# Side-chain changes in an antibody against a putative zinc protease

The target is a putative ATP-dependent zinc protease domain-containing protein.

Target sequence: MTAKITVGWREWLSLPELGIEKVKAKIDTGARTSCIHALNIEEYEVDGEKWVKFITQPLQEDEETQVVCNAKVKKKKHVTSSGGQKELRYFIETTLHSGKYSWPIEITLTSRATMKFRMLLGRTAMENRIVVDPALSHLL

Starting antibody Fv, with heavy and light chains each numbered sequentially: VH: QVQLQESGPGLVKPSQTLSLTCSFSGFSATSPSFLVGWIRQPSGKGLEWLAHIYYTDKKRYNPSLKSRLTISKDTSKNQVSLKITSVTAADTAVYFCAHISASALMFNYWGQGTLVTVSS VL: DIQMTQSTSSLSASVGDRVTITCRASQSILGLLNWYQQKPGKAVKLLIYYANNLHSGVPSRFSGSGSGTDYTLTISSLQQEDFATYFCQQGPVPRITFGQGTKLEIK

Co-folded model of the target and the binder:
């Protein structure tokens, strides 16, 4: 089929359908599902379909640059964080883009205001696509 | 400096296919922020969104017209095209293309518009 | 489908007047509302995004407000160049819709 893409342990990514031009993601093999920093999550309904409006701050150590995002809710499900806490999270589907590569991913919404990375790329986004070289960064 | 310009046939006969082209500068079809769409305005009437296309080639269509619309992009030419099949007099309008910000789907820069008349 | 209603289709006013244009959505749109100005022979201009944010280069006499279903565009002191048609628009739901427009004419 296609050879897997070698990436570093952190990469600059974009989520164009959410209007996120640049976000640094940790490539996190310890996480099953990707997540992105989201604040002020508000659910609404259009034509019987559930949607969410949320705000993200895609740049690290920058709370002034904000992007308002909207996405259709794929599901709501409890997710256990790395600290062992369970949280009910919204799951959305969007397109990940970096360099010349682009593919759909499932991503959860949670606050990462105090975390080093505003986005984690999890195993469901990596499967059959990515090999991580932990010694490298920003290969894409 | 973002600029968009529509190009169309001016006059189209009923039942034919209307083809429109949007040429733009000041932003790139290879940019992840690329998002361009089409809006029309019949004479003396309001604005009607038709379709838009993302950098990722994802496309959205007005559901009331979806069966007749095709939007596409040509990244090498910095162009976006719209086709409307089986036109009638109801498709007579000024057609605009616009740059869109994905965050709120705001139409932040518009072309001047091109008049298309559907008449036998 | 979300309908956007501008109940006033035409409004007469004089230079210097304070003018308010209203827009109502058929359901709550969470402030996801934009305002545009259209003049004959000119490109449509974005004025306000997210209900109350002024787009770059738009004079400060323009302001927006509202929440839920009811939104307003205010021009605090009309200038000659402000006579135009004004549209509201909701996004980013699956179908983008515009209000019918309000034409602001010189008295």
């Amino acid at each position: 089929m296609t050879a897997k893409i070698t990436v570093g342990w952190r990469e600059w990514l974009s989520l164009p359908e959410l209007g996120i031009e640049k976000v640094k993601a940790k490539i996190d093999t310890g996480a099953r599902t990707s997540c992105i920093h989201a604040l002020n999550i508000e659910e609404y309904e259009v034509d019987g379909e559930k949607w969410v409006k949320f705000i993200t701050q895609p740049l690290q150590e920058d709370e002034e640059t904000q992007v308002v995002c909207n996405a259709k809710v794929k599901k709501k499900k409890h997710v256990t964080s790395s600290g062992g806490q369970k949280e009910l999270r919204y799951f959305i589907e969007t397109t990940l883009h970096s360099g010349k590569y682009s593919w759909p991913i499932e991503i959860t919404l949670t606050s990462r205001a105090t975390m080093k990375f505003r986005m984690l790329l999890g195993r469901t986004a990596m499967e059959n696509r990515i090999v991580v070289d932990p010694a490298l960064s920003h290969l894409l | 400096q973002v600029q968009l310009q529509e190009s169309g046939p001016g006059l189209v006969k009923p039942s034919q296919t209307l083809s429109l082209t949007c040429s733009f500068s000041g932003f790139s079809a290879t940019s992840p922020s690329f998002l361009v769409g089409w809006i029309r305005q019949p004479s003396g009437k309001g604005l009607e969104w038709l379709a838009h296309i993302y950098y990722t080639d994802k496309k959205r269509y007005n559901p009331s017209l979806k069966s007749r619309l095709t939007i596409s992009k040509d990244t090498s030419k910095n162009q976006v095209s719209l086709k409307i099949t089986s036109v009638t007099a109801a498709d007579t309008a000024v057609y605009f293309c616009a740059h869109i910000s994905a965050s709120a789907l705001m139409f932040n820069y518009w072309g001047q518009g091109t008049l298309v008349t559907v008449s036998s | 489908d979300i309908q956007m209603t501008q109940s006033t289709s035409s409004l007469s006013a004089s230079v210097g007047d304070r003018v308010t244009i209203t827009c109502r959505a058929s359901q709550s749109i969470l402030g996801l509302l934009n305002w545009y100005q259209q003049k004959p022979g000119k490109a449509v201009k974005l004025l306000i995004y997210y209900a109350n944010n002024l787009h770059s280069g738009v004079p400060s006499r323009f302001s927006g407000s509202g929440s839920g279903t009811d939104y307003t565009l205010t021009i605090s002191s009309l200038q000659q160049e402000d006579f135009a048609t004004y549209f509201c628009q909701q996004g980013p739901v699956p179908r983008i819709t515009f209000g019918q427009g309000t034409k602001l004419e010189i008295k």

Every structure, gain, loss and tie described here comes from computation rather than measurement.

## 1. Light P94M

The predicted interface of light P94M is far worse than that of the starting design, our initial reference. Light Pro94, in CDR-L3, rests against Val46 and Trp51 on the target's strands. With methionine, the antibody cannot be placed reliably, so its contacts are unknown. A long, flexible side chain may fit poorly where the compact ring sits. Proline stays.

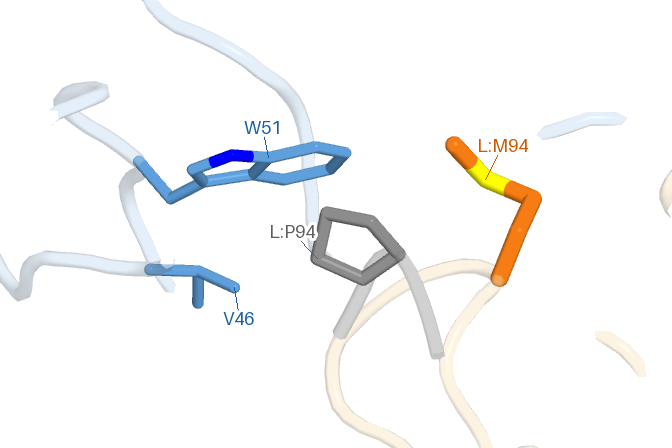
Light P94M beside target Val46 and Trp51, with the old side chain gray, the new one orange and target residues blue. Throughout, dashed lines are the polar contacts of just the one model drawn; the description keeps to bonds found in a majority of the models.

## 2. Light P92F

Light P92F greatly reduces modelled engagement of the target. In the reference, this CDR-L3 proline lies against target Asn70, whereas the mutant yields no trustworthy binding geometry. The rigid aromatic ring may be hard to accommodate, and the change is dropped.

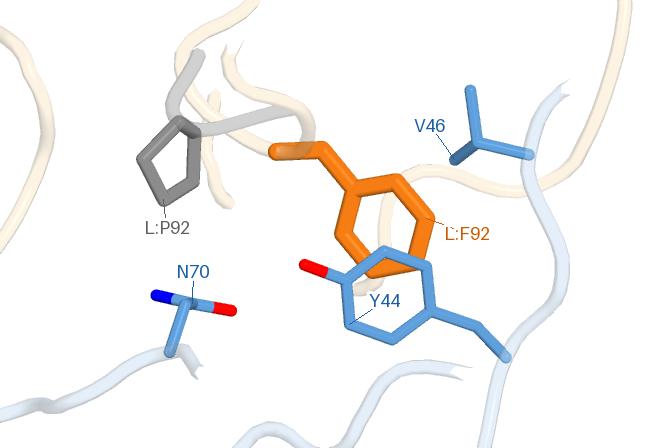
Light P92F laid onto the reference's pose, near target Tyr44, Val46 and Asn70.

## 3. Heavy K58L

With heavy K58L, predicted affinity goes up. The CDR-H2 lysine packs against Glu17, in a target helix, and forms a salt bridge with it. Leucine keeps only the packing. Elsewhere, light Val93 gains contact with target Trp51, while heavy Ser103 loses its hydrogen bond to the backbone of target Val68.

A salt bridge may barely repay the cost of stripping water from its charges, which could explain why leucine serves better. This mutant becomes the reference.

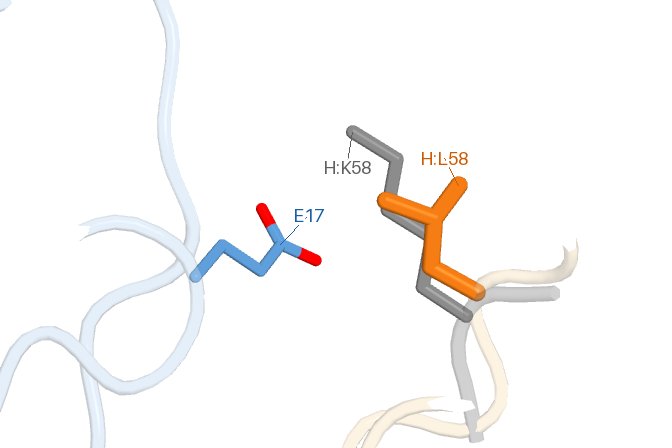
Heavy K58L next to target Glu17.

## 4. Light A51T

Set against the reference, light A51T ranks higher for predicted binding. Neither residue at this CDR-L2 position holds a steady contact with the target. However, neighbouring light Tyr50 gains a hydrogen bond to target Lys53, heavy Ser103 recovers its bond to target Val68, and light Asp1 no longer sits near the like-charged target Asp47. Threonine may act indirectly by adjusting the loop. It is carried forward.

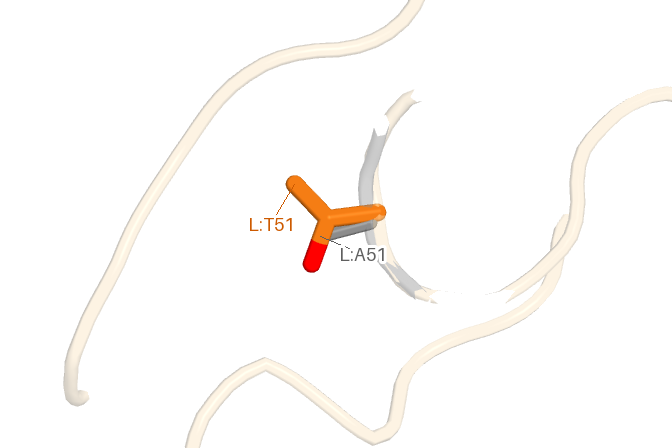
Light A51T, with no target residue near enough to draw.

## 5. Heavy S33E

The computed verdict on heavy S33E is a large loss. The CDR-H1 serine sits against Glu21 in a target loop. Glutamate brings its own negative charge close to that carboxylate, so repulsion is the likely cause. Serine is retained.

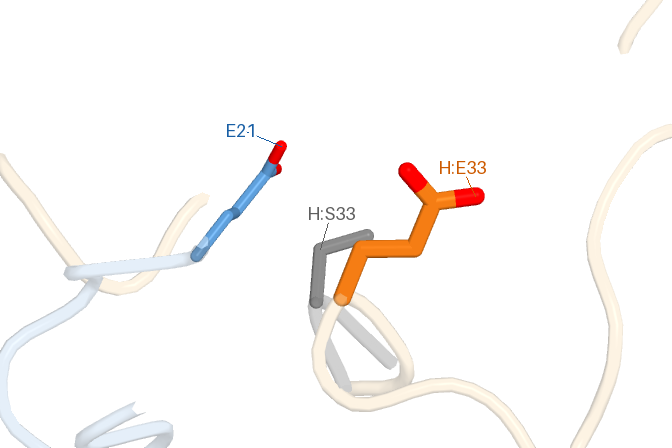
Heavy S33E beside target Glu21.

## 6. Heavy S33R

Heavy S33R is expected to make a worse interface than the reference. Arginine preserves the packing against target Glu21 and adds a salt bridge, while light Asp1 again lies near target Asp47. Since both charges fare worse than serine, the site may prefer a small, neutral residue. The reference stands.

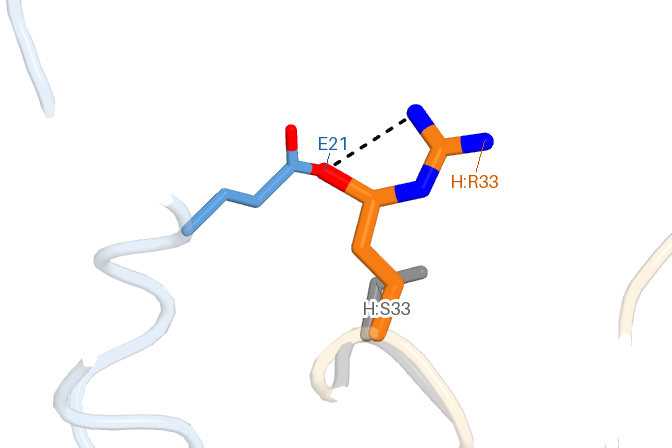
Heavy S33R beside target Glu21.

## 7. Light P92L

Light P92L greatly improves modelled engagement. In the current reference, light Pro92 leans on Tyr44 in a target strand. Leucine maintains this contact and adds a hydrogen bond from its own backbone to the same tyrosine.

Replacing proline frees a backbone NH, but phenylalanine does that too and fares badly in the starting design. Leucine's smaller, more adaptable side chain therefore probably matters as well. This mutant is the new reference.

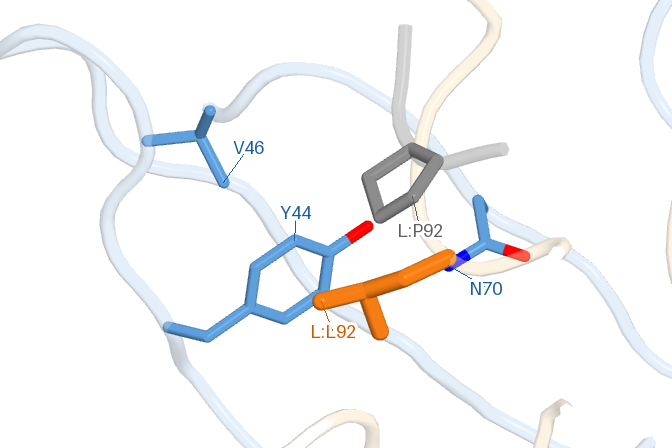
Light P92L among target Tyr44, Val46 and Asn70.

## 8. Heavy Y54L

Predicted affinity falls sharply with heavy Y54L. Both the CDR-H2 tyrosine and its replacement pack against target Glu17, and the contact that disappears is between light Tyr50 and target Lys53. These contacts do not readily explain so large a drop, although the broad ring may cover the helix better. Tyrosine stays.

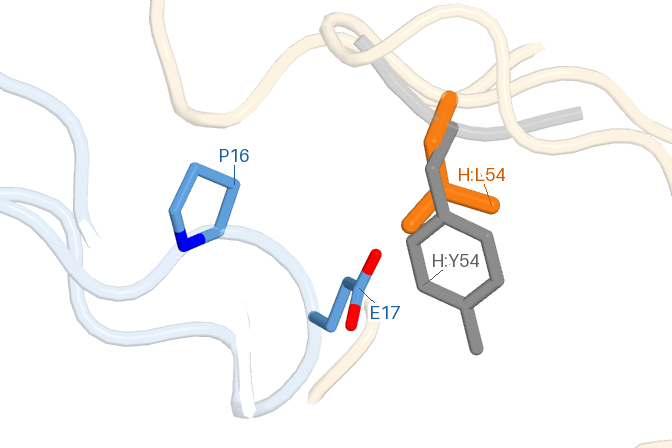
Heavy Y54L near target Pro16 and Glu17.

## 9. Light G91L

Compared with the reference, light G91L ranks lower for computed binding. Glycine and leucine alike only graze target Asn70 from CDR-L3. The differences appear in the heavy chain: Tyr55 loses its hydrogen bond to target His97, and Thr56 loses its bond to target Glu17 and its packing with target Pro16. Meanwhile, heavy Tyr54 reaches target Pro16 and heavy Arg60 forms a salt bridge with target Glu17. Added bulk may shift how the antibody sits, and glycine is kept.

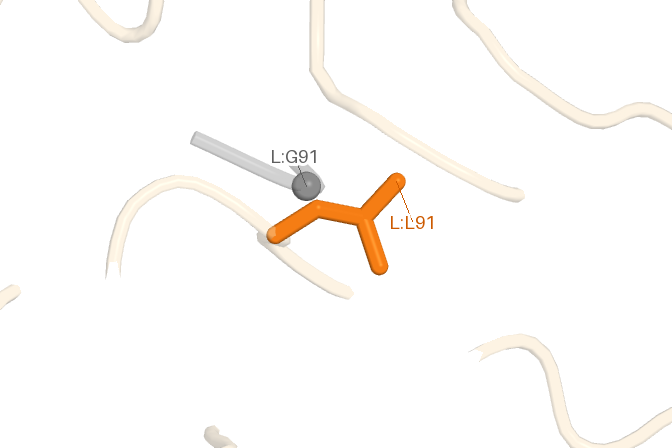
Light G91L, with no target residue within drawing range.

## 10. Light V93L

Light V93L comes out as a predicted gain. The CDR-L3 valine touches target Val46 and Trp51. Leucine instead lies against target Trp51 and Asn70, and its backbone forms hydrogen bonds to target Tyr44 and Asn70.

The backbone of light Gly91 now also bonds to target Asn70, heavy Ala104 pairs backbone to backbone with target Val68, and light Tyr50 moves its packing from target Lys53 to Ile55. Heavy Pro32 loses contact with target Ser14, and heavy Tyr55 its bond to target His97. A closer fit along the strands plausibly outweighs those losses. The mutant becomes the reference.

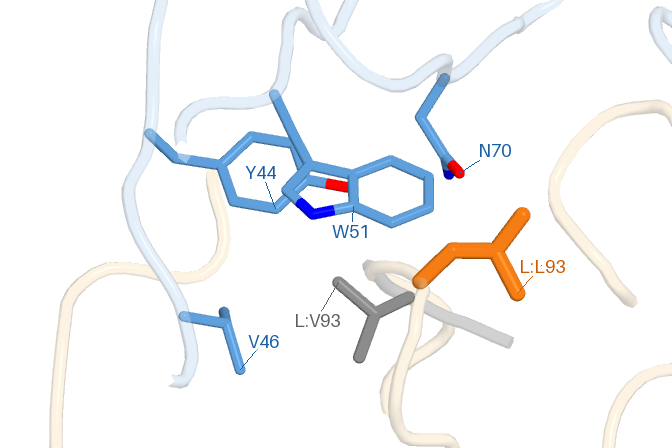
Light V93L with target Tyr44, Val46, Trp51 and Asn70.

## 11. Light P94G

The modelled interface of light P94G is worse than the reference's. Proline nestles against target Val46 and Trp51, whereas glycine scarcely reaches them or target Tyr44. Light Leu32 and Arg95 lose packing with target Val68 and Val46, respectively, and light Gly91 loses its bond to target Asn70. Heavy Tyr55 regains its bond to target His97 and heavy Arg60 meets target Trp51, apparently without compensating.

Together with methionine, this suggests that the site needs proline's compact shape and stiffness. Proline remains.

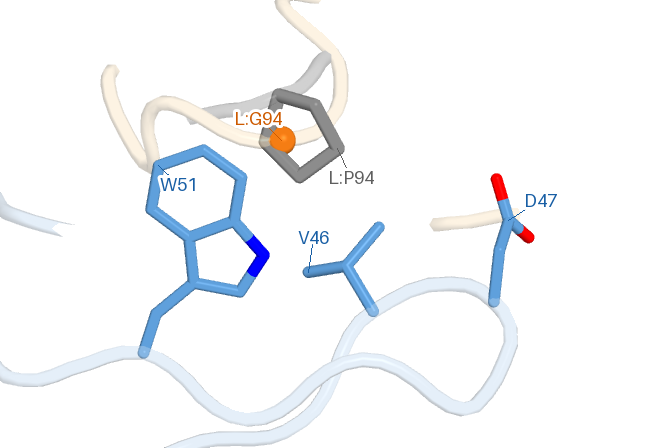
Light P94G near target Val46, Asp47 and Trp51.

## 12. Light Y50P

Light Y50P leaves predicted engagement about the same. The CDR-L2 tyrosine bonds to target Lys53 and covers target Ile55 and Val68, while proline makes no lasting contact. The contacts do not explain the tie, though they may contribute little net energy. The reference keeps tyrosine.

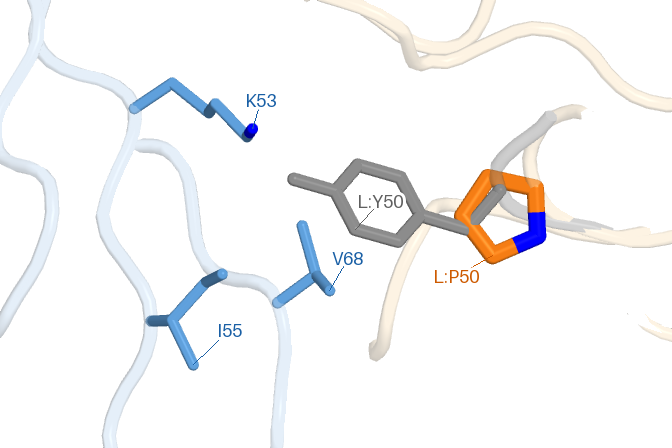
Light Y50P with target Lys53, Ile55 and Val68.

## 13. Heavy L105Q

Expected affinity is essentially flat for heavy L105Q. Both side chains merely brush target Asn70 from CDR-H3, although light Gly91 loses its backbone bond to that residue. Such a marginal position may be indifferent to polarity. The change is not adopted.

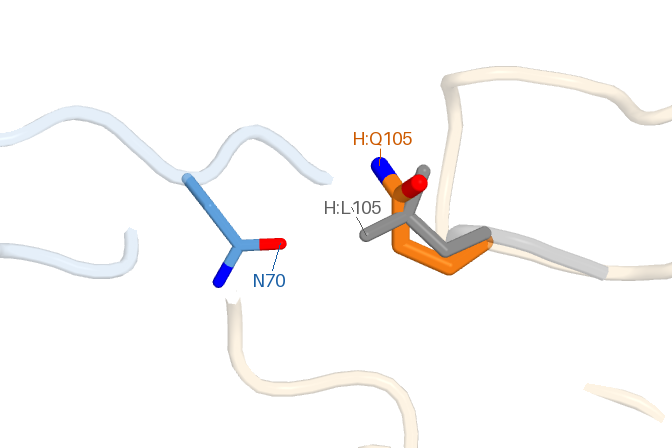
Heavy L105Q near target Asn70.

## 14. Heavy P32S

Heavy P32S ranks about level with the reference for predicted binding. The CDR-H1 proline rests on target His97, whereas serine only skims target Ser14, Pro16, Glu21 and His97. That packing seems dispensable, and the reference is unchanged.

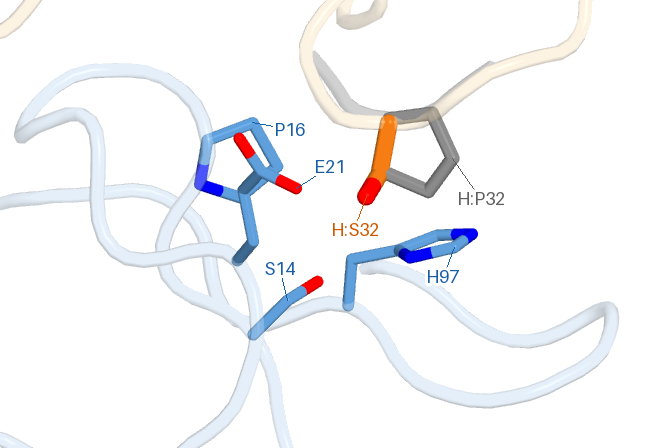
Heavy P32S among target Ser14, Pro16, Glu21 and His97.

## What the target asks of a binder

The best design overall is heavy K58L + light A51T + light P92L + light V93L. It is predicted to bind far better than the start, with a confidently modelled interface.

Final sequence: VH: QVQLQESGPGLVKPSQTLSLTCSFSGFSATSPSFLVGWIRQPSGKGLEWLAHIYYTDLKRYNPSLKSRLTISKDTSKNQVSLKITSVTAADTAVYFCAHISASALMFNYWGQGTLVTVSS VL: DIQMTQSTSSLSASVGDRVTITCRASQSILGLLNWYQQKPGKAVKLLIYYTNNLHSGVPSRFSGSGSGTDYTLTISSLQQEDFATYFCQQGLLPRITFGQGTKLEIK

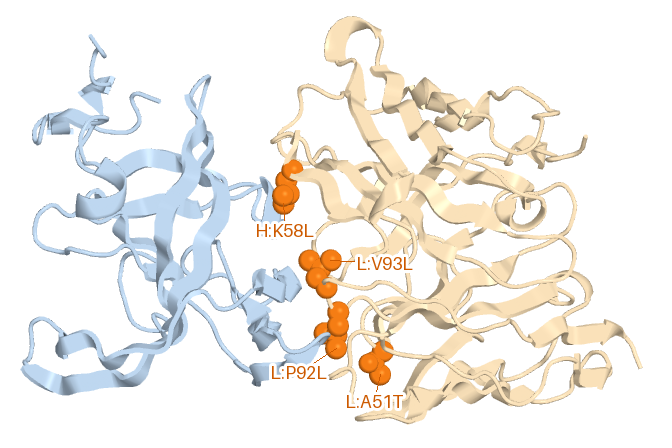
The whole final complex, with the target pale blue, the antibody pale orange and side chains that differ from the start as orange spheres.

The predictions favor a nonpolar CDR-L3 fitted against target Tyr44, Val46, Trp51 and Asn70 and secured by backbone hydrogen bonds. In the light chain, that means glycine at 91, leucines at 92 and 93, and proline at 94, with threonine at 51 in CDR-L2 apparently helping indirectly. In the heavy chain, they favor aromatic Tyr54 and nonpolar Leu58 against target Glu17, and small, neutral Ser33 beside target Glu21. Light 50 and heavy 32 and 105 tolerate the replacements tried.

The predictions argue against bulk at light 91, phenylalanine at light 92, methionine or glycine at light 94, leucine at heavy 54, and long charged side chains at heavy 33. Even beside the target's glutamates, fit appears to matter more than a salt bridge.